Researcher: The binder covers a largely helical surface of a GAF domain-containing protein from Betaproteobacteria, where aromatic and aliphatic side chains lie among charged ones.

The target is: MRPPALPATEAQRIATLRGLLILDTEPEARFDLITAYAASEFKVPIALVSLVDGNRQWFKSCVGMALGEGPREESFCGHAILEPGIFEIFDARSDERFADNPAVLGNPWVRFYAGCPLVMENGESVGTLCLVDRQPRRLSAWERGQLHVLGKMVAAELQGVPASTVQGRPNIPAFYA

The starting minibinder, 73 residues long, is: DDEKQELVKKFLKKMYKFFERISEKSGKDAEEIIEELMELVYEYLKEFLEFMGEDGDVFTEEDFEEFMRELVQ

This is the structural model for those sequences.
Amino acid sequence: MRPPALPATEAQRIATLRGLLILDTEPEARFDLITAYAASEFKVPIALVSLVDGNRQWFKSCVGMALGEGPREESFCGHAILEPGIFEIFDARSDERFADNPAVLGNPWVRFYAGCPLVMENGESVGTLCLVDRQPRRLSAWERGQLHVLGKMVAAELQGVPASTVQGRPNIPAFYA
Amino acid sequence: DDEKQELVKKFLKKMYKFFERISEKSGKDAEEIIEELMELVYEYLKEFLEFMGEDGDVFTEEDFEEFMRELVQ
Repeated sequence: MRPPALPATEAQRIATLRGLLILDTEPEARFDLITAYAASEFKVPIALVSLVDGNRQWFKSCVGMALGEGPREESFCGHAILEPGIFEIFDARSDERFADNPAVLGNPWVRFYAGCPLVMENGESVGTLCLVDRQPRRLSAWERGQLHVLGKMVAAELQGVPASTVQGRPNIPAFYA
Repeated sequence: DDEKQELVKKFLKKMYKFFERISEKSGKDAEEIIEELMELVYEYLKEFLEFMGEDGDVFTEEDFEEFMRELVQ
């Protein structure tokens, strides 16, 4: 198992994440609706909004897993935040970074991972919207485009601003108030 | 192009399905949610097309509005 490297801008990245005031908060519909849709649409058993803190990944939203956290050093999401785009592992058993990872050798028996980095306005990646399957898989170009858009929705929700710059447009949570 | 038009229509149907599920949980009609979010959905369509490497002229805002109203009626 290879622990993820730190981004060159790690201090700024952590300040950005912690400034969202999202860590260790209660579950919220604005994220849970997105992960539920992702799990259903991509037909995966696990979908997560995962935030990569200094030494942990913390789950803001989960389908198919218990809420909580895990060590950053064991995370797929810790690698995904280093990528400019979607980070995709076809079969974790065939990837030397992950083949002996506890999540691959035991529950939840990860095979497929795709993580869309959650990039803030300042360019810092604070976590991922990710899909996990117990079967090897490749996303089509169509599916990658859909995951990209859902990741943009999550990033907008994290920043508490409308996804649009058009004045007066609500974000997704405004429809539930 | 017909292929690009079908790509856009497929995306928009998926977005409608997403907002329809939100409507079921909120108690609001999916059509009401879509009407309120049409400009926002169009911005997500542009994001999707950019990611796919498609020309922004393939589906105008007028084409979008016409298709979305037909889809949700």

How do they meet?

Modeller: Every structure and effect here is a prediction, with no binding measurements behind it. The binder's first helix lays Phe11 and Phe18 against the target's Trp142, Val149, Ile34, Tyr37 and Met153. Its second brings Tyr44, Glu47, Phe48 and Phe51 to the target helix bearing Gly145 and His148. Substitutions are always in the binder, and each design is compared with the baseline, the best so far.

Researcher: What does Ile22→Asn + Glu39→Asp + Phe48→Asn do?

Modeller: It is expected to reduce affinity. Phe48 rests on the target's Trp142, Gly145 and Val149, whereas the small, polar Asn only grazes Gly145 and His148, and the binder shifts. Losing that ring plausibly outweighs Asn22's closer contact with the target's Leu33.

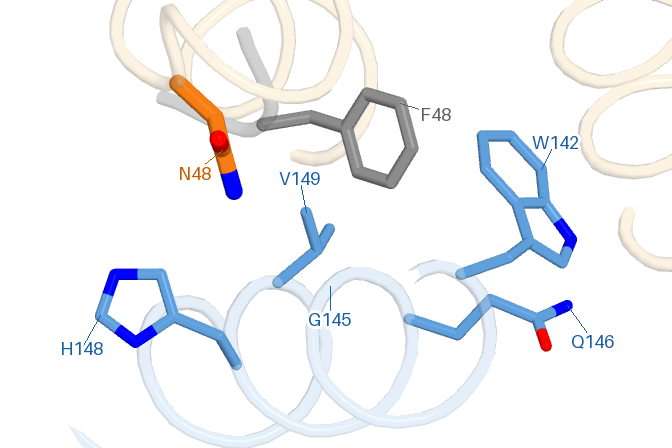
Phe48→Asn near the target's Trp142, Gly145 and Val149, with the old side chain gray, the new one orange and target residues blue. Only one of the repeated predictions is pictured each time, with dashes for its possible hydrogen bonds; the discussion ignores those that don't recur across predictions.

Researcher: And Glu36→Gln + Leu40→Glu?

Modeller: A predicted gain, making this the baseline. Gln36 meets the target's Phe175, where Glu had no lasting contact. Position 40 leaves the target's Ser164 and brushes Arg169 and Pro170. A neutral amide may suit an aromatic neighbour better, but the pair's effects can't be separated.

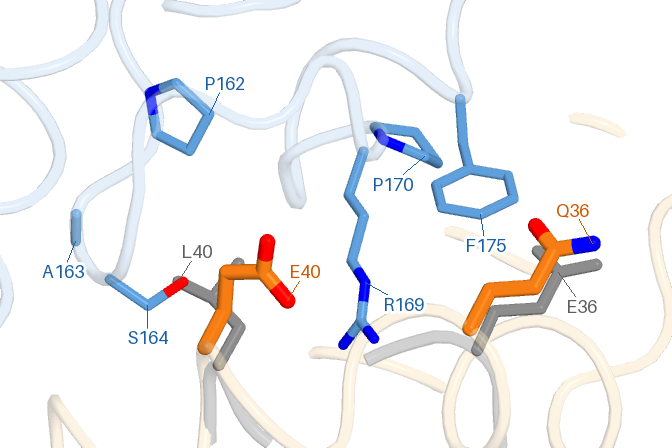
Leu40→Glu and Glu36→Gln with the target's Ser164, Arg169, Pro170 and Phe175.

Researcher: What about Lys28→Phe + Leu37→Ile + Glu39→Gly?

Modeller: The prediction is a loss. The binder moves, and all three positions let go of the target: Lys28 of Phe175, Leu37 of Asn171, Ile172 and Phe175, and Glu39 of its salt bridge to Arg169. Glycine may also loosen the helix.

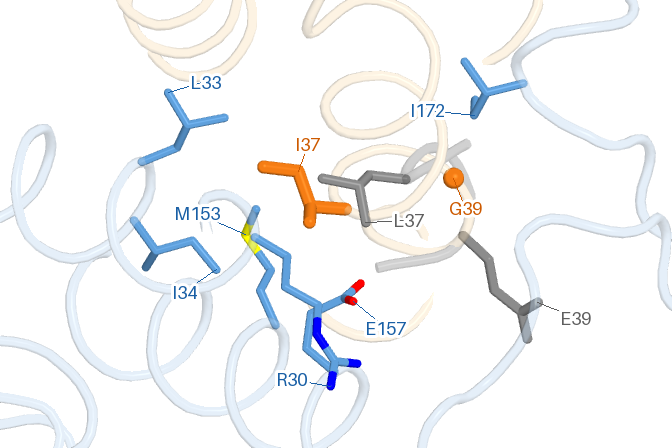
Leu37→Ile and Glu39→Gly near the target's Leu33 and Ile172, with the old binder laid onto the new pose.

Researcher: How does Phe11→His + Lys14→Ile + Arg21→Glu fare?

Modeller: It is expected to reduce affinity sharply. His11 only skims the target's Trp142 and Val149, which Phe covers. Ile14 cannot keep lysine's salt bridge to the target's Glu41, and Glu21 gives up arginine's contacts with Tyr37 and Ser40. The binder shifts too.

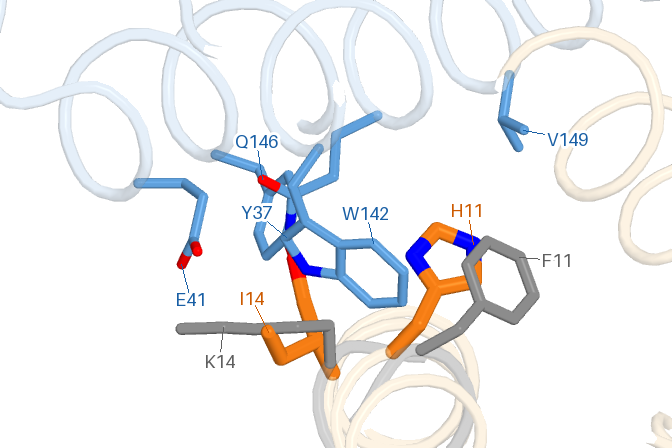
Lys14→Ile and Phe11→His beside the target's Tyr37, Glu41, Trp142 and Val149.

Researcher: Take Phe11→Tyr + Ser26→His + Gln36→Asn.

Modeller: Predicted affinity is about unchanged, so the baseline stays. Tyr11 meets the target's Gln146 instead of Trp142 and Val149, while positions 26 and 36 leave Phe175. The binder sits differently, so this is weak evidence that tyrosine fits the original site.

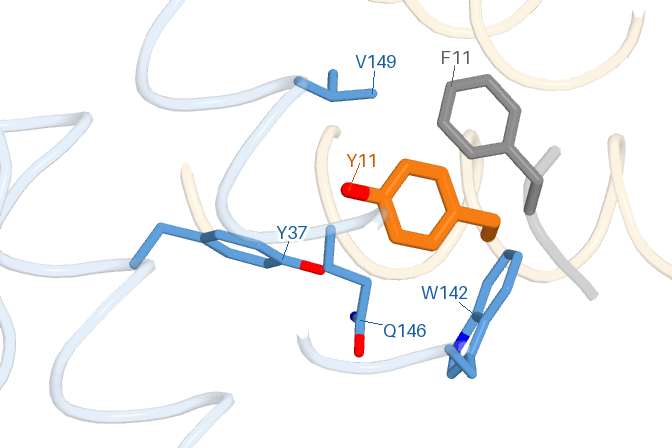
Phe11→Tyr among the target's Trp142, Gln146 and Val149.

Researcher: What follows from Lys17→Arg + Glu47→Met + Phe51→Ser?

Modeller: A large predicted loss, with no reliable placement of the binder. In the baseline, Glu47 hydrogen-bonds to the target's His148 and pairs with Lys152, while Phe51 covers Arg144, Gly145 and His148. Met lacks the charge and Ser the bulk, probably mattering more than the conservative change at 17.

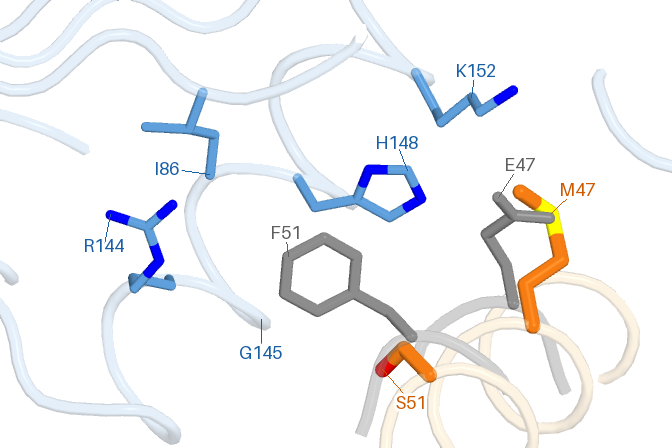
Phe51→Ser and Glu47→Met laid onto the earlier pose, near the target's Arg144, His148 and Lys152.

Researcher: And Lys10→Arg + Lys25→His + Val58→Leu?

Modeller: This design is expected to enhance affinity and becomes the baseline. Arg10 keeps lysine's contact with the target's Trp142, and His25 reaches Ala29 as well as Leu33. Its ring may cover that nonpolar patch better, though no substitution is isolated. Leu58, in a loop, makes no persistent target contact.

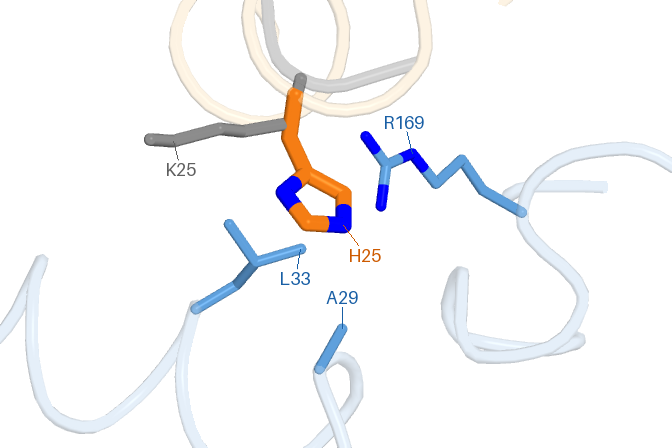
Lys25→His beside the target's Ala29 and Leu33.

Researcher: What of Phe11→Tyr + Leu37→Ile + Tyr44→Phe?

Modeller: Predicted affinity falls steeply, and no dependable complex emerges. The original side chains all touch the target: Phe11 at Trp142 and Val149, Leu37 at Phe175, and Tyr44 at Val149, Lys152 and Met153. Hydroxyls and branching may matter here, but the contacts don't identify a cause.

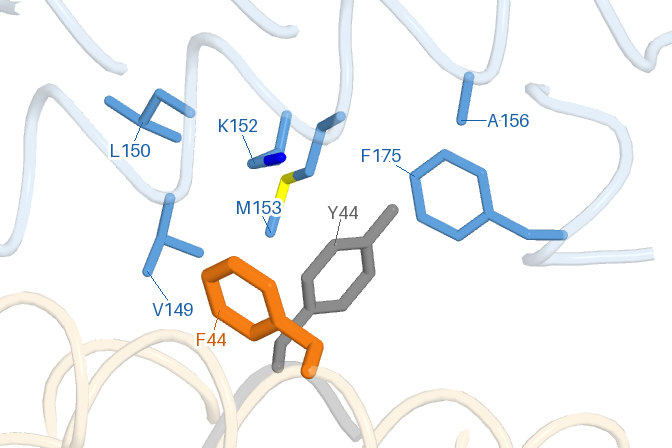
Tyr44→Phe laid onto the earlier pose, near the target's Val149, Lys152 and Met153.

Researcher: How about Lys17→Glu + Arg21→Leu + Lys28→Ile?

Modeller: A predicted gain, and all three carry forward. Leu21 loses arginine's hydrogen bond to the target's Ser40 but touches Leu33 as well as Tyr37, and the binder's Phe18 also reaches Leu33. That nonpolar cluster may compensate for Glu17, which trades a salt bridge with the target's Glu41 for like-charge proximity. Position 28 stays clear of the target.

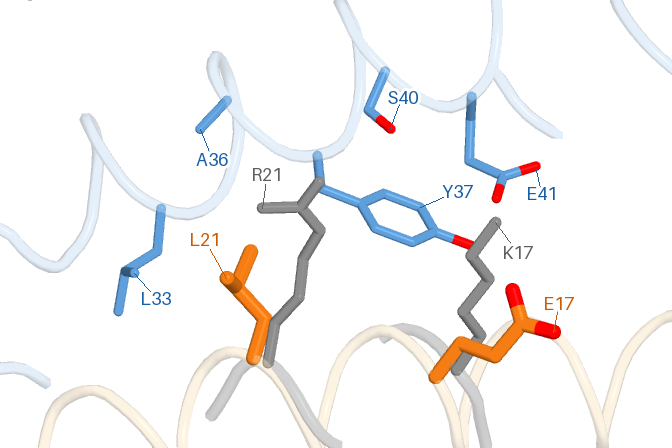
Arg21→Leu and Lys17→Glu with the target's Leu33, Tyr37, Ser40 and Glu41.

Researcher: Does Met15→Leu + Glu43→Gly + Phe59→Ile change anything?

Modeller: No appreciable change is predicted, and the baseline stands. Leu15 touches the target's Met153 more lightly than methionine does. Positions 43 and 59 have no stable target contact either way, which may explain their tolerance.

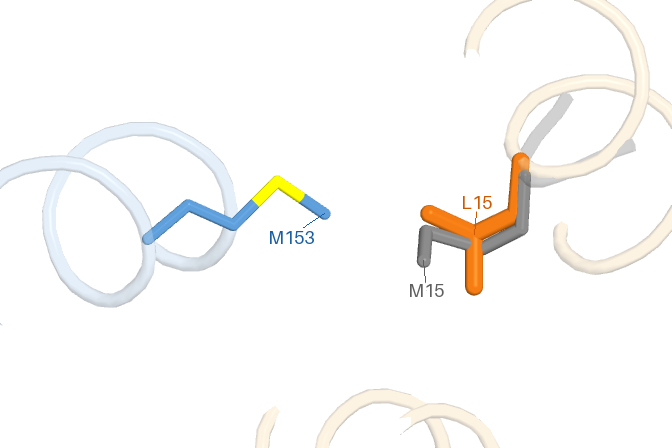
Met15→Leu next to the target's Met153.

Researcher: And Leu7→Ile + Phe19→Tyr + Glu39→Asn?

Modeller: Expected affinity stays level, so these are not kept. Ile7 leans on the target's Trp142 as leucine does, position 19 remains off the interface, and position 39 swaps a glancing contact with the target's Arg169 for one with Ser164.

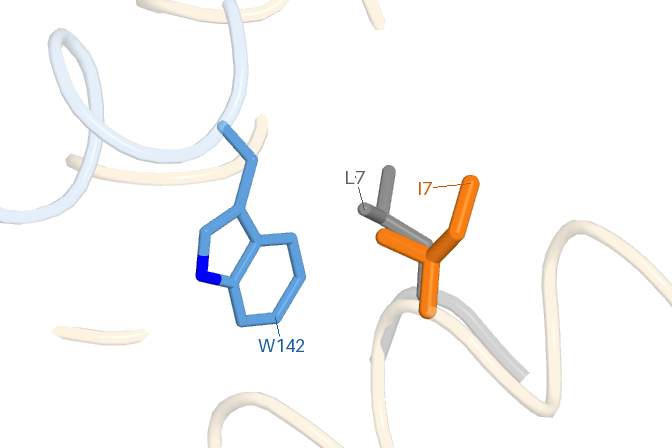
Leu7→Ile against the target's Trp142.

Researcher: What happens with Phe11→Asn + Glu40→Arg + Glu47→Leu?

Modeller: A large loss is predicted. The binder adopts another orientation, in which Arg40 forms a salt bridge with the target's Glu157. But Asn11 scarcely reaches the target's Trp142, and Leu47 abandons His148 and Lys152. The new bridge apparently cannot replace those anchors.

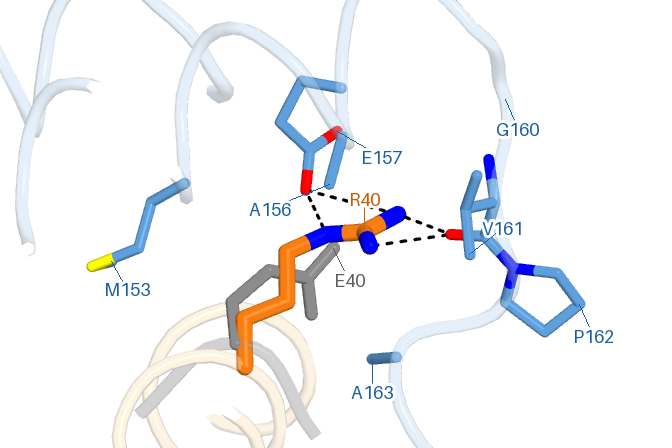
Glu40→Arg near the target's Ala156, Glu157 and Val161, with the old binder laid onto the new pose.

Researcher: Consider Glu40→Gly + Phe48→Tyr + Phe51→Trp.

Modeller: That is expected to reduce affinity greatly. In a different binding arrangement, Tyr48 hydrogen-bonds to the backbone of the target's Ala141 but leaves Val149, while Trp51 and Gly40 hold no contact. The target's Gly145, having no side chain, may offer a shallow seat better suited to the two phenylalanines.

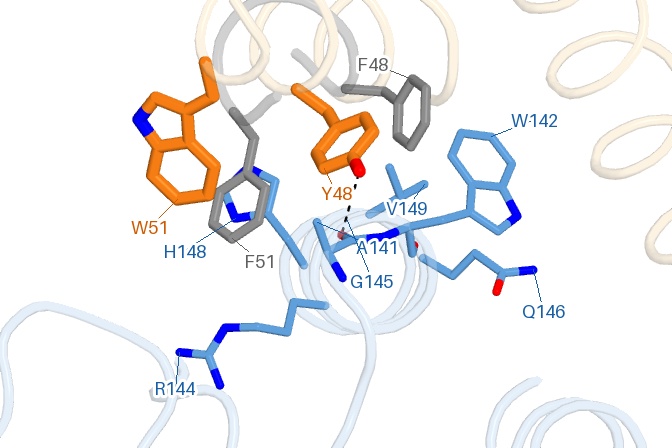
Phe48→Tyr and Phe51→Trp around the target's Ala141, Gly145 and Val149.

Researcher: What about Arg10→Lys + Ile22→Arg + Gln36→Glu?

Modeller: It gives a predicted loss. Ile22 contacts the target's Phe175 and Tyr176, whereas Arg keeps only Phe175, which the binder's Ser26 now leaves. Charge may suit this aromatic patch poorly, although the two reversions, whose contacts change little, could contribute.

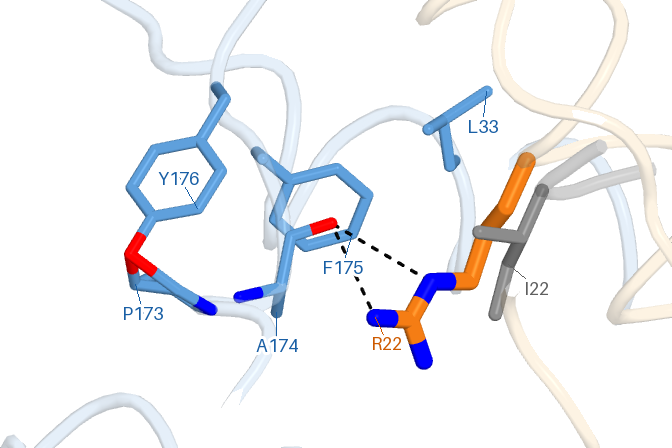
Ile22→Arg beside the target's Phe175 and Tyr176.

Researcher: And Phe18→Ala + Ile22→Phe + Met52→Phe?

Modeller: The expected loss is large, and the binder finds no convincing position. Phe18 spans the target's Leu33, Ile34, Tyr37 and Met153, so alanine would leave a gap. New rings at 22 and 52 might also crowd the target's Phe175 and Ala141.

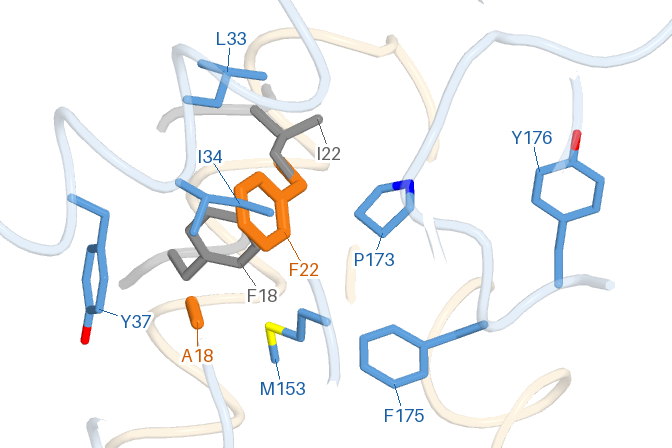
Ile22→Phe and Phe18→Ala with the target's Leu33, Tyr37, Met153 and Phe175.

Researcher: How does Leu7→Ile + Ile22→Arg come out?

Modeller: As a large predicted loss. Ile7 stays on the target's Trp142, but the binder shifts, and Arg22 pairs with the target's Glu157 instead of covering Phe175 and Tyr176. Ile7 appeared in a neutral design and Arg22 in a weaker one, so arginine is the likelier cause.

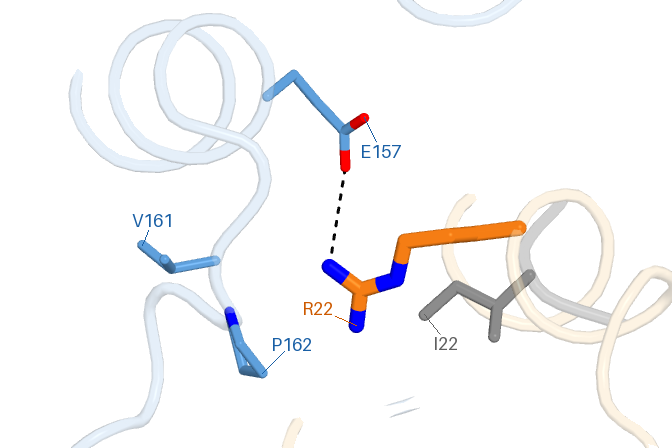
Ile22→Arg near the target's Glu157, with the old binder laid onto the new pose.

Researcher: What does Leu21→Phe + Ile28→Asn + Tyr44→Met do?

Modeller: It is expected to reduce affinity substantially. Phe21 trades the target's Leu33 for Ala36, and Met44 keeps Val149 and Met153 but misses Lys152. As the binder slides, its Phe18 loses Leu33 and Ile34, suggesting that shape matters alongside hydrophobicity. Position 28 still makes no contact.

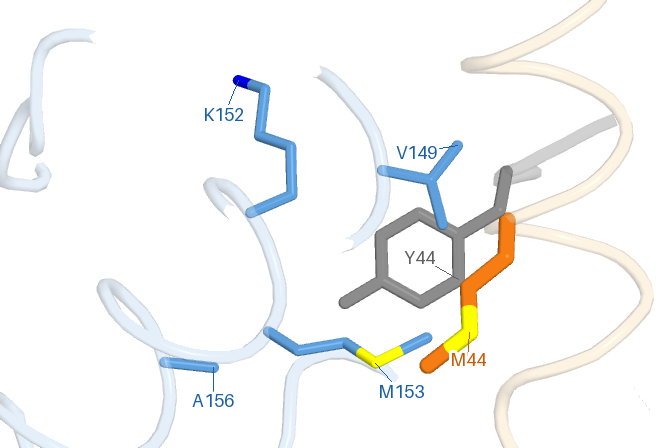
Tyr44→Met by the target's Val149, Lys152 and Met153.

Researcher: And Lys14→Tyr + Phe48→Ile?

Modeller: The predictions show a large loss. Tyr14 forfeits the salt bridge to the target's Glu41, and the binder shifts, taking its Phe18 off the target's Tyr37. Ile48 retains phenylalanine's neighbours, so losing lysine may matter more, though neither change stands alone.

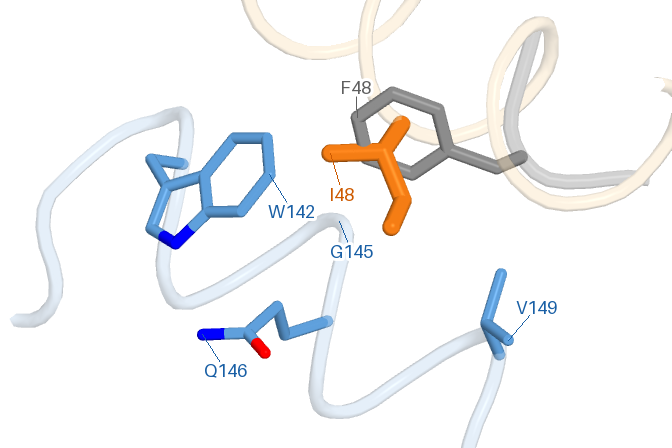
Phe48→Ile among the target's Trp142, Gly145 and Val149.

Researcher: Which design is best overall?

Modeller: The one combining Glu36→Gln + Leu40→Glu, Lys10→Arg + Lys25→His + Val58→Leu, and Lys17→Glu + Arg21→Leu + Lys28→Ile. It shows a large predicted gain over the start, with a confidently modelled interface.

Its sequence is: DDEKQELVKRFLKKMYEFFELISEHSGIDAEEIIEQLMEEVYEYLKEFLEFMGEDGDLFTEEDFEEFMRELVQ

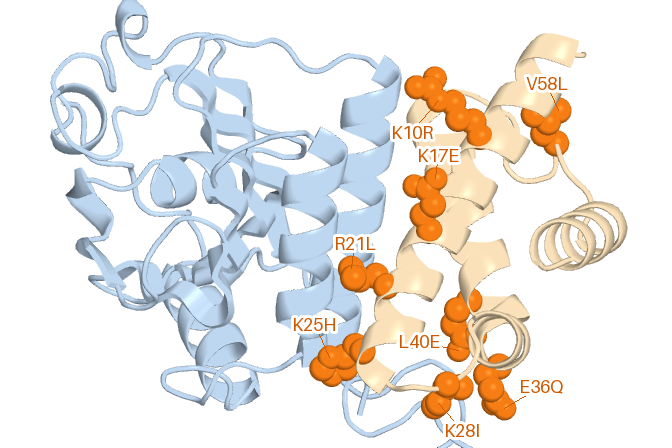
The whole final complex, with the target pale blue, the binder pale orange and side chains that differ from the start as orange spheres.

Researcher: What does this target want from a binder?

Modeller: With the caution that substitutions come in groups, the predictions favor an aromatic core: binder Phe11 and Phe48 on the target's Trp142 and Val149, Phe51 over Gly145, Tyr44 by Lys152 and Met153, and Phe18 across Ile34 and Tyr37. Around it, they favor binder Leu21 and His25 at the target's Leu33, Ile22 at Phe175 and Tyr176, and Leu37 at Ile172. Two charged anchors complete the interface, binder Lys14 for the target's Glu41 and binder Glu47 for its His148 and Lys152. They disfavor shrinking the core rings, enlarging those at 48 and 51 together, removing either anchor's charge, or placing arginine at 22.